# Antibody Fv design against a Fis family transcriptional regulator

Target, a bacterial Fis family transcriptional regulator (possibly a single domain of it): MNTQTISLELPGDILLALNESEPDFKQRLKATLAMQLYKLQKLTIGKASQLAGMPRLEFETLLSENNISISNITEEDIDSDIQKLL

Starting Fv: VH: QVQLVQSGAEVKKPGSSVKVSCKASGGNFRKQLFHWVRQAPGQGLEWMGEILPATGNTDYNQRFKGRVTITADESTSTAYMELSSLRSEDTAVYYCARLRFYRGFGSTNIWGQGTLVTVSS VL: DIVMTQTPLSLSVTPGQPASISCRSSQSLEDAFGNNWLHWYLQKPGQSPQLLIYEVSYLASGVPDRFSGSGSGTDFTLKISRVEAEDVGVYYCMQSLEDPYTFGQGTKLEIK

Predicted structure:
Amino acid sequence: MNTQTISLELPGDILLALNESEPDFKQRLKATLAMQLYKLQKLTIGKASQLAGMPRLEFETLLSENNISISNITEEDIDSDIQKLL
Amino acid sequence: QVQLVQSGAEVKKPGSSVKVSCKASGGNFRKQLFHWVRQAPGQGLEWMGEILPATGNTDYNQRFKGRVTITADESTSTAYMELSSLRSEDTAVYYCARLRFYRGFGSTNIWGQGTLVTVSS
Amino acid sequence: DIVMTQTPLSLSVTPGQPASISCRSSQSLEDAFGNNWLHWYLQKPGQSPQLLIYEVSYLASGVPDRFSGSGSGTDFTLKISRVEAEDVGVYYCMQSLEDPYTFGQGTKLEIK
Repeated sequence: MNTQTISLELPGDILLALNESEPDFKQRLKATLAMQLYKLQKLTIGKASQLAGMPRLEFETLLSENNISISNITEEDIDSDIQKLL
Repeated sequence: QVQLVQSGAEVKKPGSSVKVSCKASGGNFRKQLFHWVRQAPGQGLEWMGEILPATGNTDYNQRFKGRVTITADESTSTAYMELSSLRSEDTAVYYCARLRFYRGFGSTNIWGQGTLVTVSS
Repeated sequence: DIVMTQTPLSLSVTPGQPASISCRSSQSLEDAFGNNWLHWYLQKPGQSPQLLIYEVSYLASGVPDRFSGSGSGTDFTLKISRVEAEDVGVYYCMQSLEDPYTFGQGTKLEIK
């Protein structure tokens, strides 16, 4: 899997107020973004769970907890198969 | 208080099936995973599979390939594990559990009391 | 499947002495974010497994601080600074990086 690094500058006082470790913050950041992009139909369930860094059922648990509807359409199956070739 | 209460011990003949229940009280039944783990006498722990009740979606350990079926019933807040074509090596204590390890989203580690299934002729 | 290998398989300890258990995985348990998905369970005689430590080093609720965990990648260690009688049981490491979740074969802790 090829990766790219994207850097964001955040106000320091906001980071201090969150009071959490950098790995935890990164995981929560990517999981929150993945849920939103899935909700907005910008990513398939397979790509969104990959962005979140979770197995599919763990990511579906997050979607369910945040009342985001989960689709089981054929396009998602096709995208999942394409990911296996990468 | 979140609790998982499992059905009682069973004695089964080879070739039959067993269905173990796991009733949840407290917490959100629909929106968190149920896991099933077994332990043969004097042996270690073996993960069998999981279900998300909100969707009915499952994932199974391929070692059980076609013999295990995990379901959930929202109306009774009960998860089920059915194991078919039983063999003597399926004699084990079967646990249900609600497991979550992600720090940013809360950790959960709740196990049922276990259900002994004995497979004998 | 990720194979988890524990050493030793049996450990006999005098009360008040330290204990150390090793767990080795067949592949790295580190995800793309730097988190290691390795956990430790204790199964006391006649009981269900109980979580001691999750994500290598974080104590589960109610677990005394004489338990600690360390490691990364493929090599992990559980330490008990002073073993007590209530620590008797079988210790398992477990990985949740990928399905199927897999456990080590267990380390039985006994009191001398």

The site is mostly helical. One stretch, from Asn19 to Thr32, presents Pro23 and Gln27 among the charged Glu20, Asp24, Arg28 and Lys30. The other, from Gln50 to Ile70, sets the nonpolar Met54, Leu57 and Leu62 beside the acidic Glu58, Glu60 and Glu65.

Binder residues carry H: for the heavy chain or L: for the light chain, and target residues have no prefix. Numbering is sequential along each chain. All structures and binding outcomes here are computed predictions, not laboratory measurements. Each trial modifies the best design so far, called the reference, and is compared with it.

## The heavy-chain loops and CDR-L1

Trial 1 makes H:K31E in CDR-H1 and ranks lower than the starting design. Reversing the charge could be unfavorable near an acidic surface, but neither design has a reliable placement on the target, so no contact can be blamed.

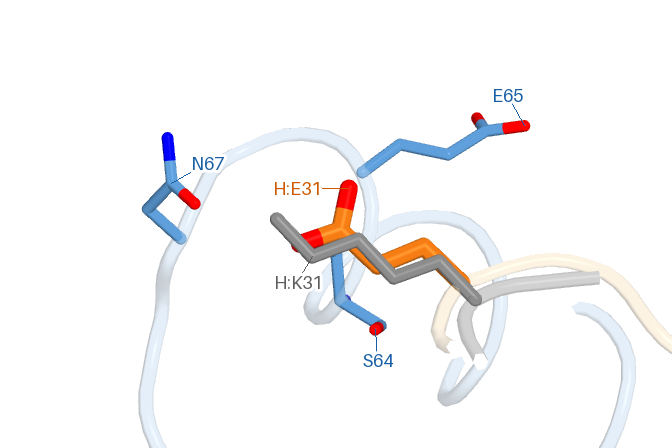
H:K31E near Ser64, Glu65 and Asn67, with the old side chain in gray, the new one in orange and target residues in blue. These views use one predicted model apiece and draw its polar contacts as dashes; the text counts only contacts that most of the models share.

Trial 2 combines H:K31A, H:N57I, H:F105V and L:F33W, and scores below the reference. Two polar side chains become nonpolar, one phenylalanine shrinks and another grows. The docking remains uncertain, and the effects cannot be separated.

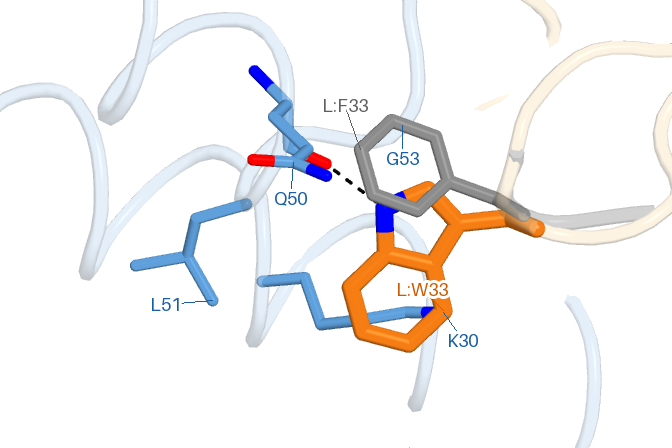
L:F33W near Lys30, Gln50, Leu51 and Gly53, with the old binder superimposed on the new pose.

In trial 3, H:L33P ranks about level with the reference. Proline restricts the CDR-H1 backbone, but there are still no dependable contacts to interpret. The leucine stays.

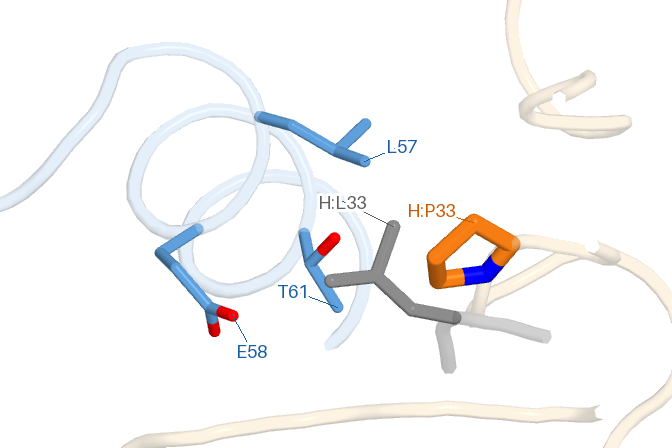
H:L33P beside Leu57, Glu58 and Thr61.

Trial 4, H:F105Y, ranks lower. The change adds only a hydroxyl to a CDR-H3 ring. That might be costly in nonpolar surroundings, although the pose is too uncertain to show it.

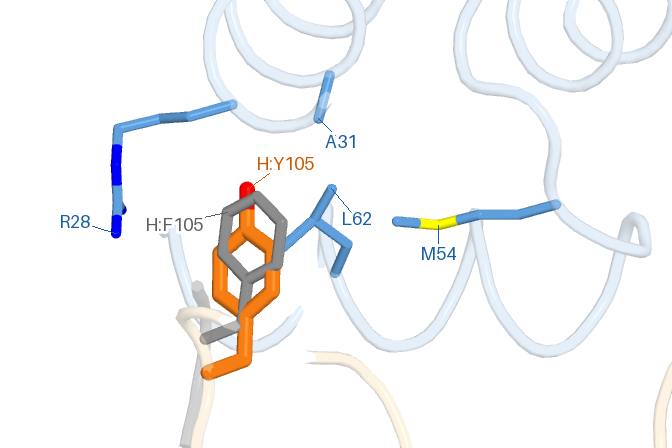
H:F105Y with Arg28, Ala31, Met54 and Leu62.

Trial 5 makes L:A32Q and scores above the reference, so the change is carried forward. The Fv now has a defined placement, in which L:Gln32 of CDR-L1 hydrogen-bonds to Lys30. The longer, polar side chain plausibly supplies an anchor that alanine cannot.

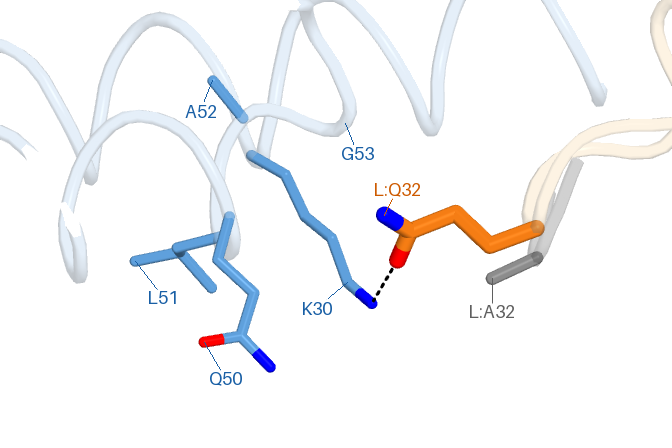
L:A32Q beside Lys30 and the stretch from Gln50 to Gly53.

## CDR-H3 and its neighbors at Arg28 and Glu65

With H:G104A, trial 6 ranks higher and becomes the reference. Both glycine and alanine make a backbone hydrogen bond to Arg28, so the contacts do not explain the gain. One possibility is that alanine steadies the loop while adding little bulk and no charge.

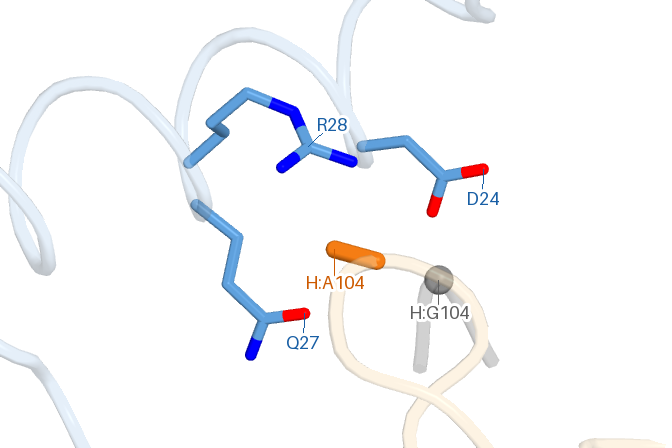
H:G104A near Asp24, Gln27 and Arg28.

Trial 7 introduces H:A104D, L:Q32E, L:N35I and L:D99S, and scores about the same as the reference. H:Asp104 trades the backbone hydrogen bond for packing and a salt bridge with Arg28, but sits close to the like charges of Glu20 and Asp24. L:Glu32 turns the Lys30 hydrogen bond into a salt bridge, and H:Arg100 gains one with Glu58.

L:Ile35 rests against Pro23 and Gln27, which asparagine only grazes, while neither L:Asp99 nor L:Ser99 holds a target contact. Gains and penalties may cancel, and none of the changes is kept.

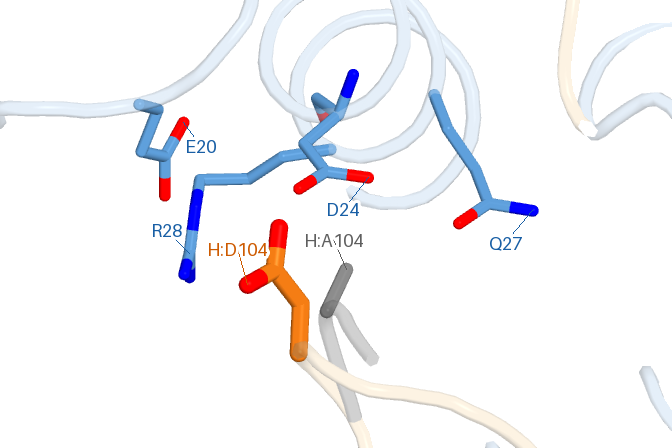
H:A104D among Glu20, Asp24, Gln27 and Arg28.

Trial 8, H:R100G, ranks far lower. The arginine's salt bridge to Glu65 disappears, and glycine offers no lasting contact in its place. H:Phe105 also comes away from Gln27, and new packing of H:Ala104 against Arg28 and L:Asn35 against Pro23 does not compensate. The charge pair appears important, though glycine may also loosen CDR-H3.

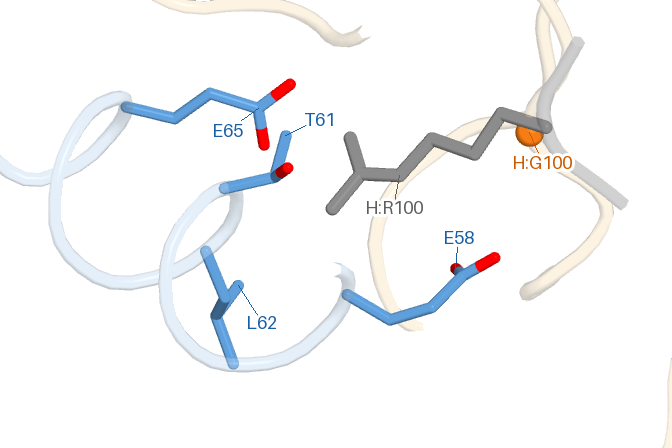
H:R100G with Glu58, Thr61, Leu62 and Glu65.

Trial 9 brings together H:Q32K, H:A54V, H:R103K and L:N35I, and ranks higher. H:Lys32 replaces a hydrogen bond to Glu65 with a salt bridge and packing, a natural match for this acidic patch. L:Ile35 lies against Pro23, Asp24 and Gln27, where asparagine makes only glancing contact. H:Lys103 stays against Asp24 but loses the arginine's salt bridge, and H:Val54, like alanine, just brushes Ser64.

Elsewhere, H:Lys31 gains a backbone hydrogen bond to Ser64, H:Leu33 meets Thr61, and H:Ala104 settles against Arg28. All four changes enter the reference, with no way to credit any one alone.

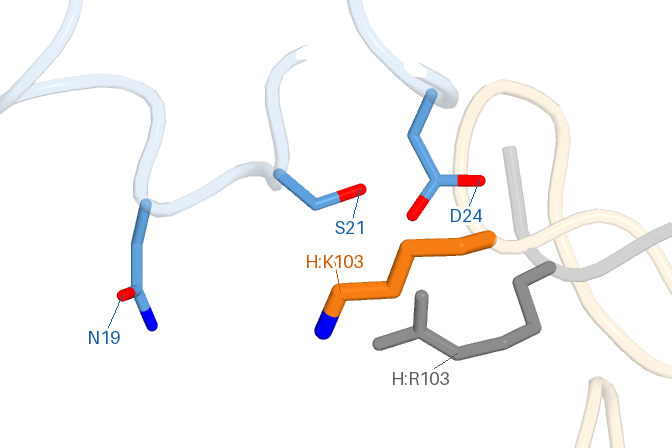
H:R103K near Asn19, Ser21 and Asp24.

Trial 10 makes H:A104D by itself and scores below the new reference. Aspartate keeps the packing against Arg28 and forms a salt bridge with it, and H:Arg100 again pairs with Glu58. However, the backbone hydrogen bond to Arg28 is lost and the carboxylate lies near Glu20. These costs seem to outweigh the added salt bridges, and the accompanying changes may have masked them in trial 7.

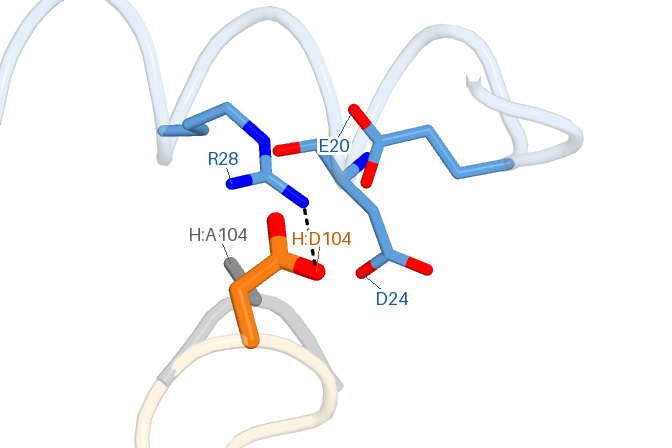
H:A104D with Glu20, Asp24 and Arg28.

## Contacts around Asp24, Gln27 and Glu58

Trial 11 combines H:V54I, L:G34S, L:I35P and L:Y101W, and scores far below the reference. L:Pro35 gives up the isoleucine's packing across Pro23, Asp24 and Gln27. L:Trp101, lacking the tyrosine hydroxyl, loses the CDR-L3 hydrogen bond to Glu58. L:Ser34 bonds to Gln27 where glycine only skims Pro23, and H:Ile54 remains marginal at Ser64.

Packing also lapses between H:Lys32 and Glu65, H:Tyr102 and Gln27, and H:Ala104 and Arg28. The disruption spans both chains, and its source is not isolated.

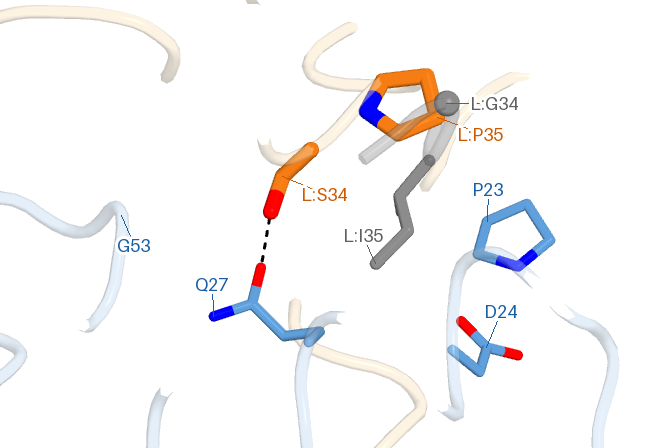
L:I35P and L:G34S near Pro23, Asp24, Gln27 and Gly53.

In trial 12, H:N57S, H:K103R, L:W37R and L:Y58N together rank about level with the reference. H:Ser57 preserves the hydrogen bond to Glu60 and adds contact with Leu57, while H:Arg103 restores the Asp24 salt bridge. In the framework, L:Arg37 hydrogen-bonds to Gln27 in place of the tryptophan's packing, and in CDR-L1, L:Gln32 gains a bond to the Gln50 backbone.

Against this, L:Asn58 in CDR-L2 loses the tyrosine's hydrogen bond and packing with Asp24. The H:Lys31 backbone bond to Ser64 also goes, as does the packing of H:Lys32 and H:Ala104. The exchange looks roughly even, and the reference stands.

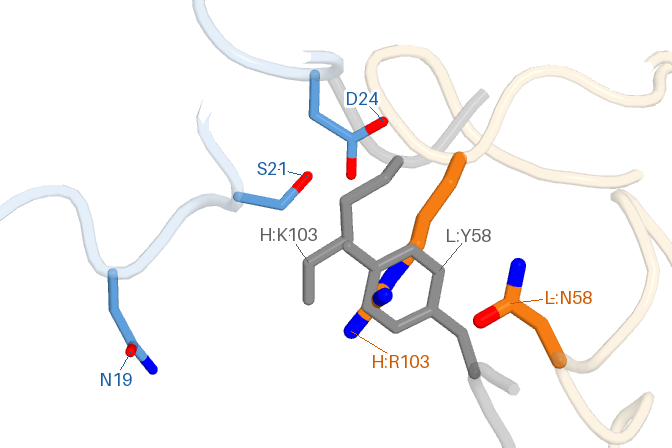
H:K103R and L:Y58N beside Asn19, Ser21 and Asp24.

Trial 13, H:Y102M, scores on a par with the reference. Tyrosine lies across Gln27, Met54 and Glu58, whereas methionine reaches Leu62, and H:Phe105 loses touch with Met54. One set of packing contacts can apparently substitute for the other. Tyrosine is retained.

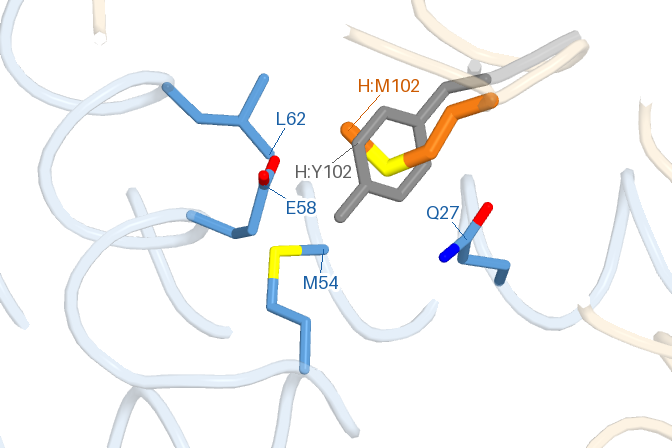
H:Y102M among Gln27, Met54, Glu58 and Leu62.

## The heavy chain along the Leu57 to Glu65 helix

Trial 14 makes H:L52T in CDR-H2 and ranks lower. Leucine covers Glu60 and Thr61, while threonine keeps Glu60, leaves Thr61 and hydrogen-bonds to the Leu57 backbone. Nearby, H:Lys31, H:Val54 and H:Thr55 gain packing against Glu65, Ser64 and Glu60 respectively. However, H:Lys31 loses its backbone bond to Ser64, and H:Lys32 no longer rests against Glu65. The larger nonpolar side chain probably seats these loops better on the helix.

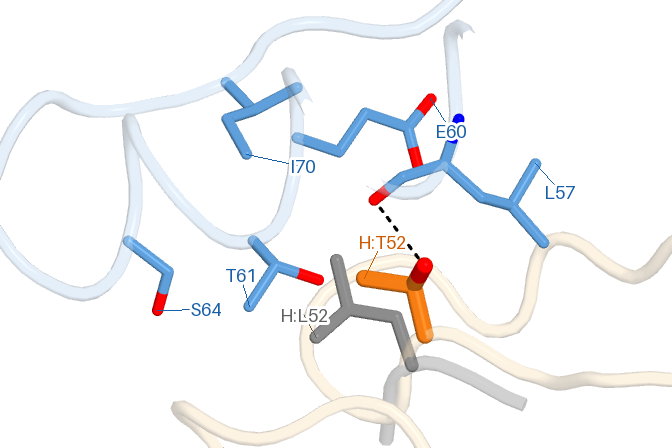
H:L52T with Leu57, Glu60, Thr61, Ser64 and Ile70.

With H:T55S, H:N57D, H:A104L and H:F105L, trial 15 ranks far lower. The H:Phe105 ring spans Gln27, Arg28, Ala31, Met54 and Leu62, of which leucine retains only Leu62. H:Leu104 lies against Gln27 and Arg28 without the backbone hydrogen bond. H:Asp57 gains a salt bridge to Arg56, but presses a like charge against Glu60, the asparagine's hydrogen-bond partner. H:Ser55 keeps the threonine's contacts with Glu60 and Ile70.

Salt bridges appear from H:Arg100 to Glu58 and from H:Lys103 to Asp24, while H:Lys32, H:Leu33 and H:Lys103 each lose packing. Removing the ring is a plausible contributor to the drop, though this trial cannot single it out.

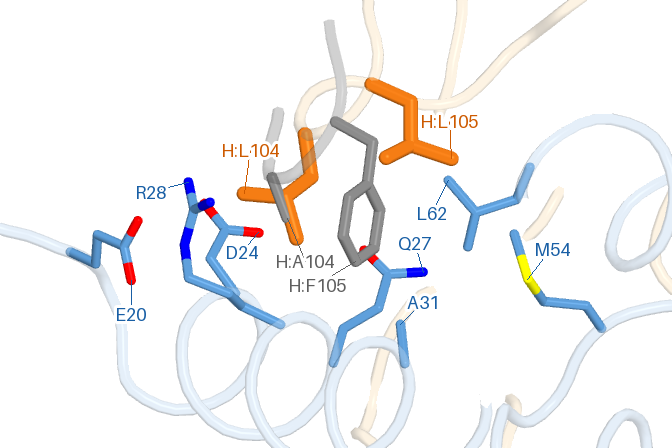
H:F105L and H:A104L amid Glu20, Asp24, Gln27, Arg28, Ala31, Met54 and Leu62.

Trial 16, H:L33D, scores below the reference. Leucine sits against Leu57 and Thr61, whereas aspartate scarcely reaches Thr61. H:Asp59 picks up contact with Leu57, and H:Tyr102 switches from packing against Glu58 to hydrogen-bonding with it. A charge seems poorly suited to this largely nonpolar spot. That fits the tolerance of proline in trial 3, although that comparison involves uncertain poses.

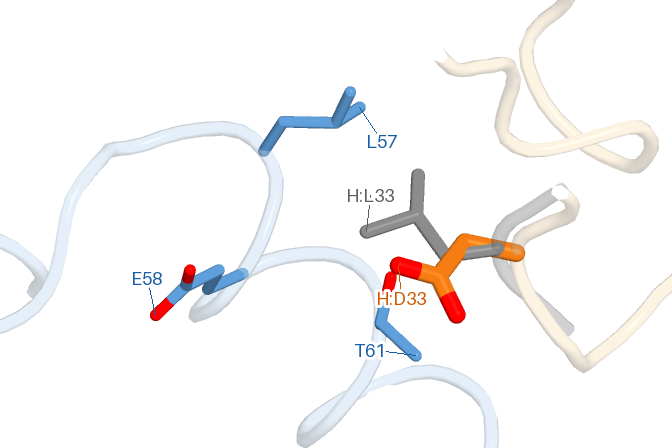
H:L33D beside Leu57, Glu58 and Thr61.

## The resulting interface

The best design comes from trial 9 and carries H:Q32K, H:A54V, H:R103K, H:G104A, L:A32Q and L:N35I. It ranks far higher than the start, and its interface is predicted with moderate confidence.

Final Fv: VH: QVQLVQSGAEVKKPGSSVKVSCKASGGNFRKKLFHWVRQAPGQGLEWMGEILPVTGNTDYNQRFKGRVTITADESTSTAYMELSSLRSEDTAVYYCARLRFYKAFGSTNIWGQGTLVTVSS VL: DIVMTQTPLSLSVTPGQPASISCRSSQSLEDQFGINWLHWYLQKPGQSPQLLIYEVSYLASGVPDRFSGSGSGTDFTLKISRVEAEDVGVYYCMQSLEDPYTFGQGTKLEIK

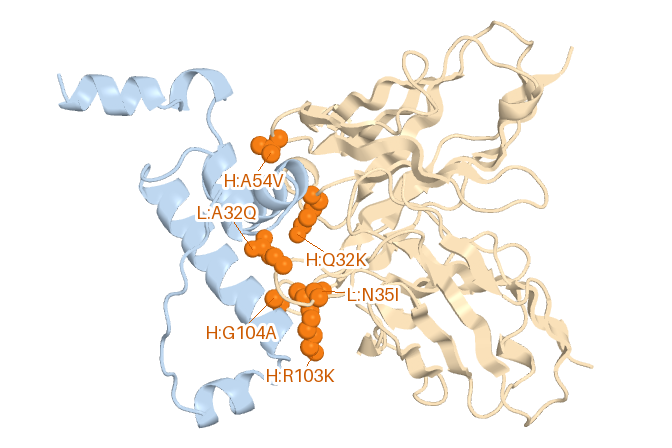
The whole final complex, with the target in pale blue, the binder in pale orange and side chains that differ from the start as orange spheres.

The predictions favor positive charge facing Glu65, supplied by H:Arg100 and, on less direct evidence, H:Lys32. Along the same helix they favor leucine-sized nonpolar side chains, with H:Leu33 against Leu57 and Thr61 and H:Leu52 against Glu60 and Thr61. Neutral hydrogen-bond donors serve the neighboring acids: H:Thr55 and H:Asn57 at Glu60, and L:Tyr101 at Glu58.

In CDR-H3, the preferred arrangement is a small, uncharged H:Ala104 at Arg28, beside an H:Phe105 ring that bridges both stretches of the site. CDR-L1 benefits from a polar partner for Lys30, here L:Gln32. L:Phe33 and L:Ile35 provide nonpolar cover over Pro23 and Gln27, although neither is tested alone. There appears to be more latitude at H:Tyr102, which accepts methionine, and perhaps at H:Lys103.

The predictions argue against stripping away the H:Arg100 side chain, putting acids in place of H:Lys31, H:Leu33 or H:Ala104, and making H:Leu52 small and polar. Replacing H:Phe105 also looks risky, as does disturbing L:Ile35 and L:Tyr101 together. Extra salt bridges do not reliably raise the ranking. The modelled interface favors charge pairs that leave packing and backbone hydrogen bonds intact and keep new acids away from the target's own.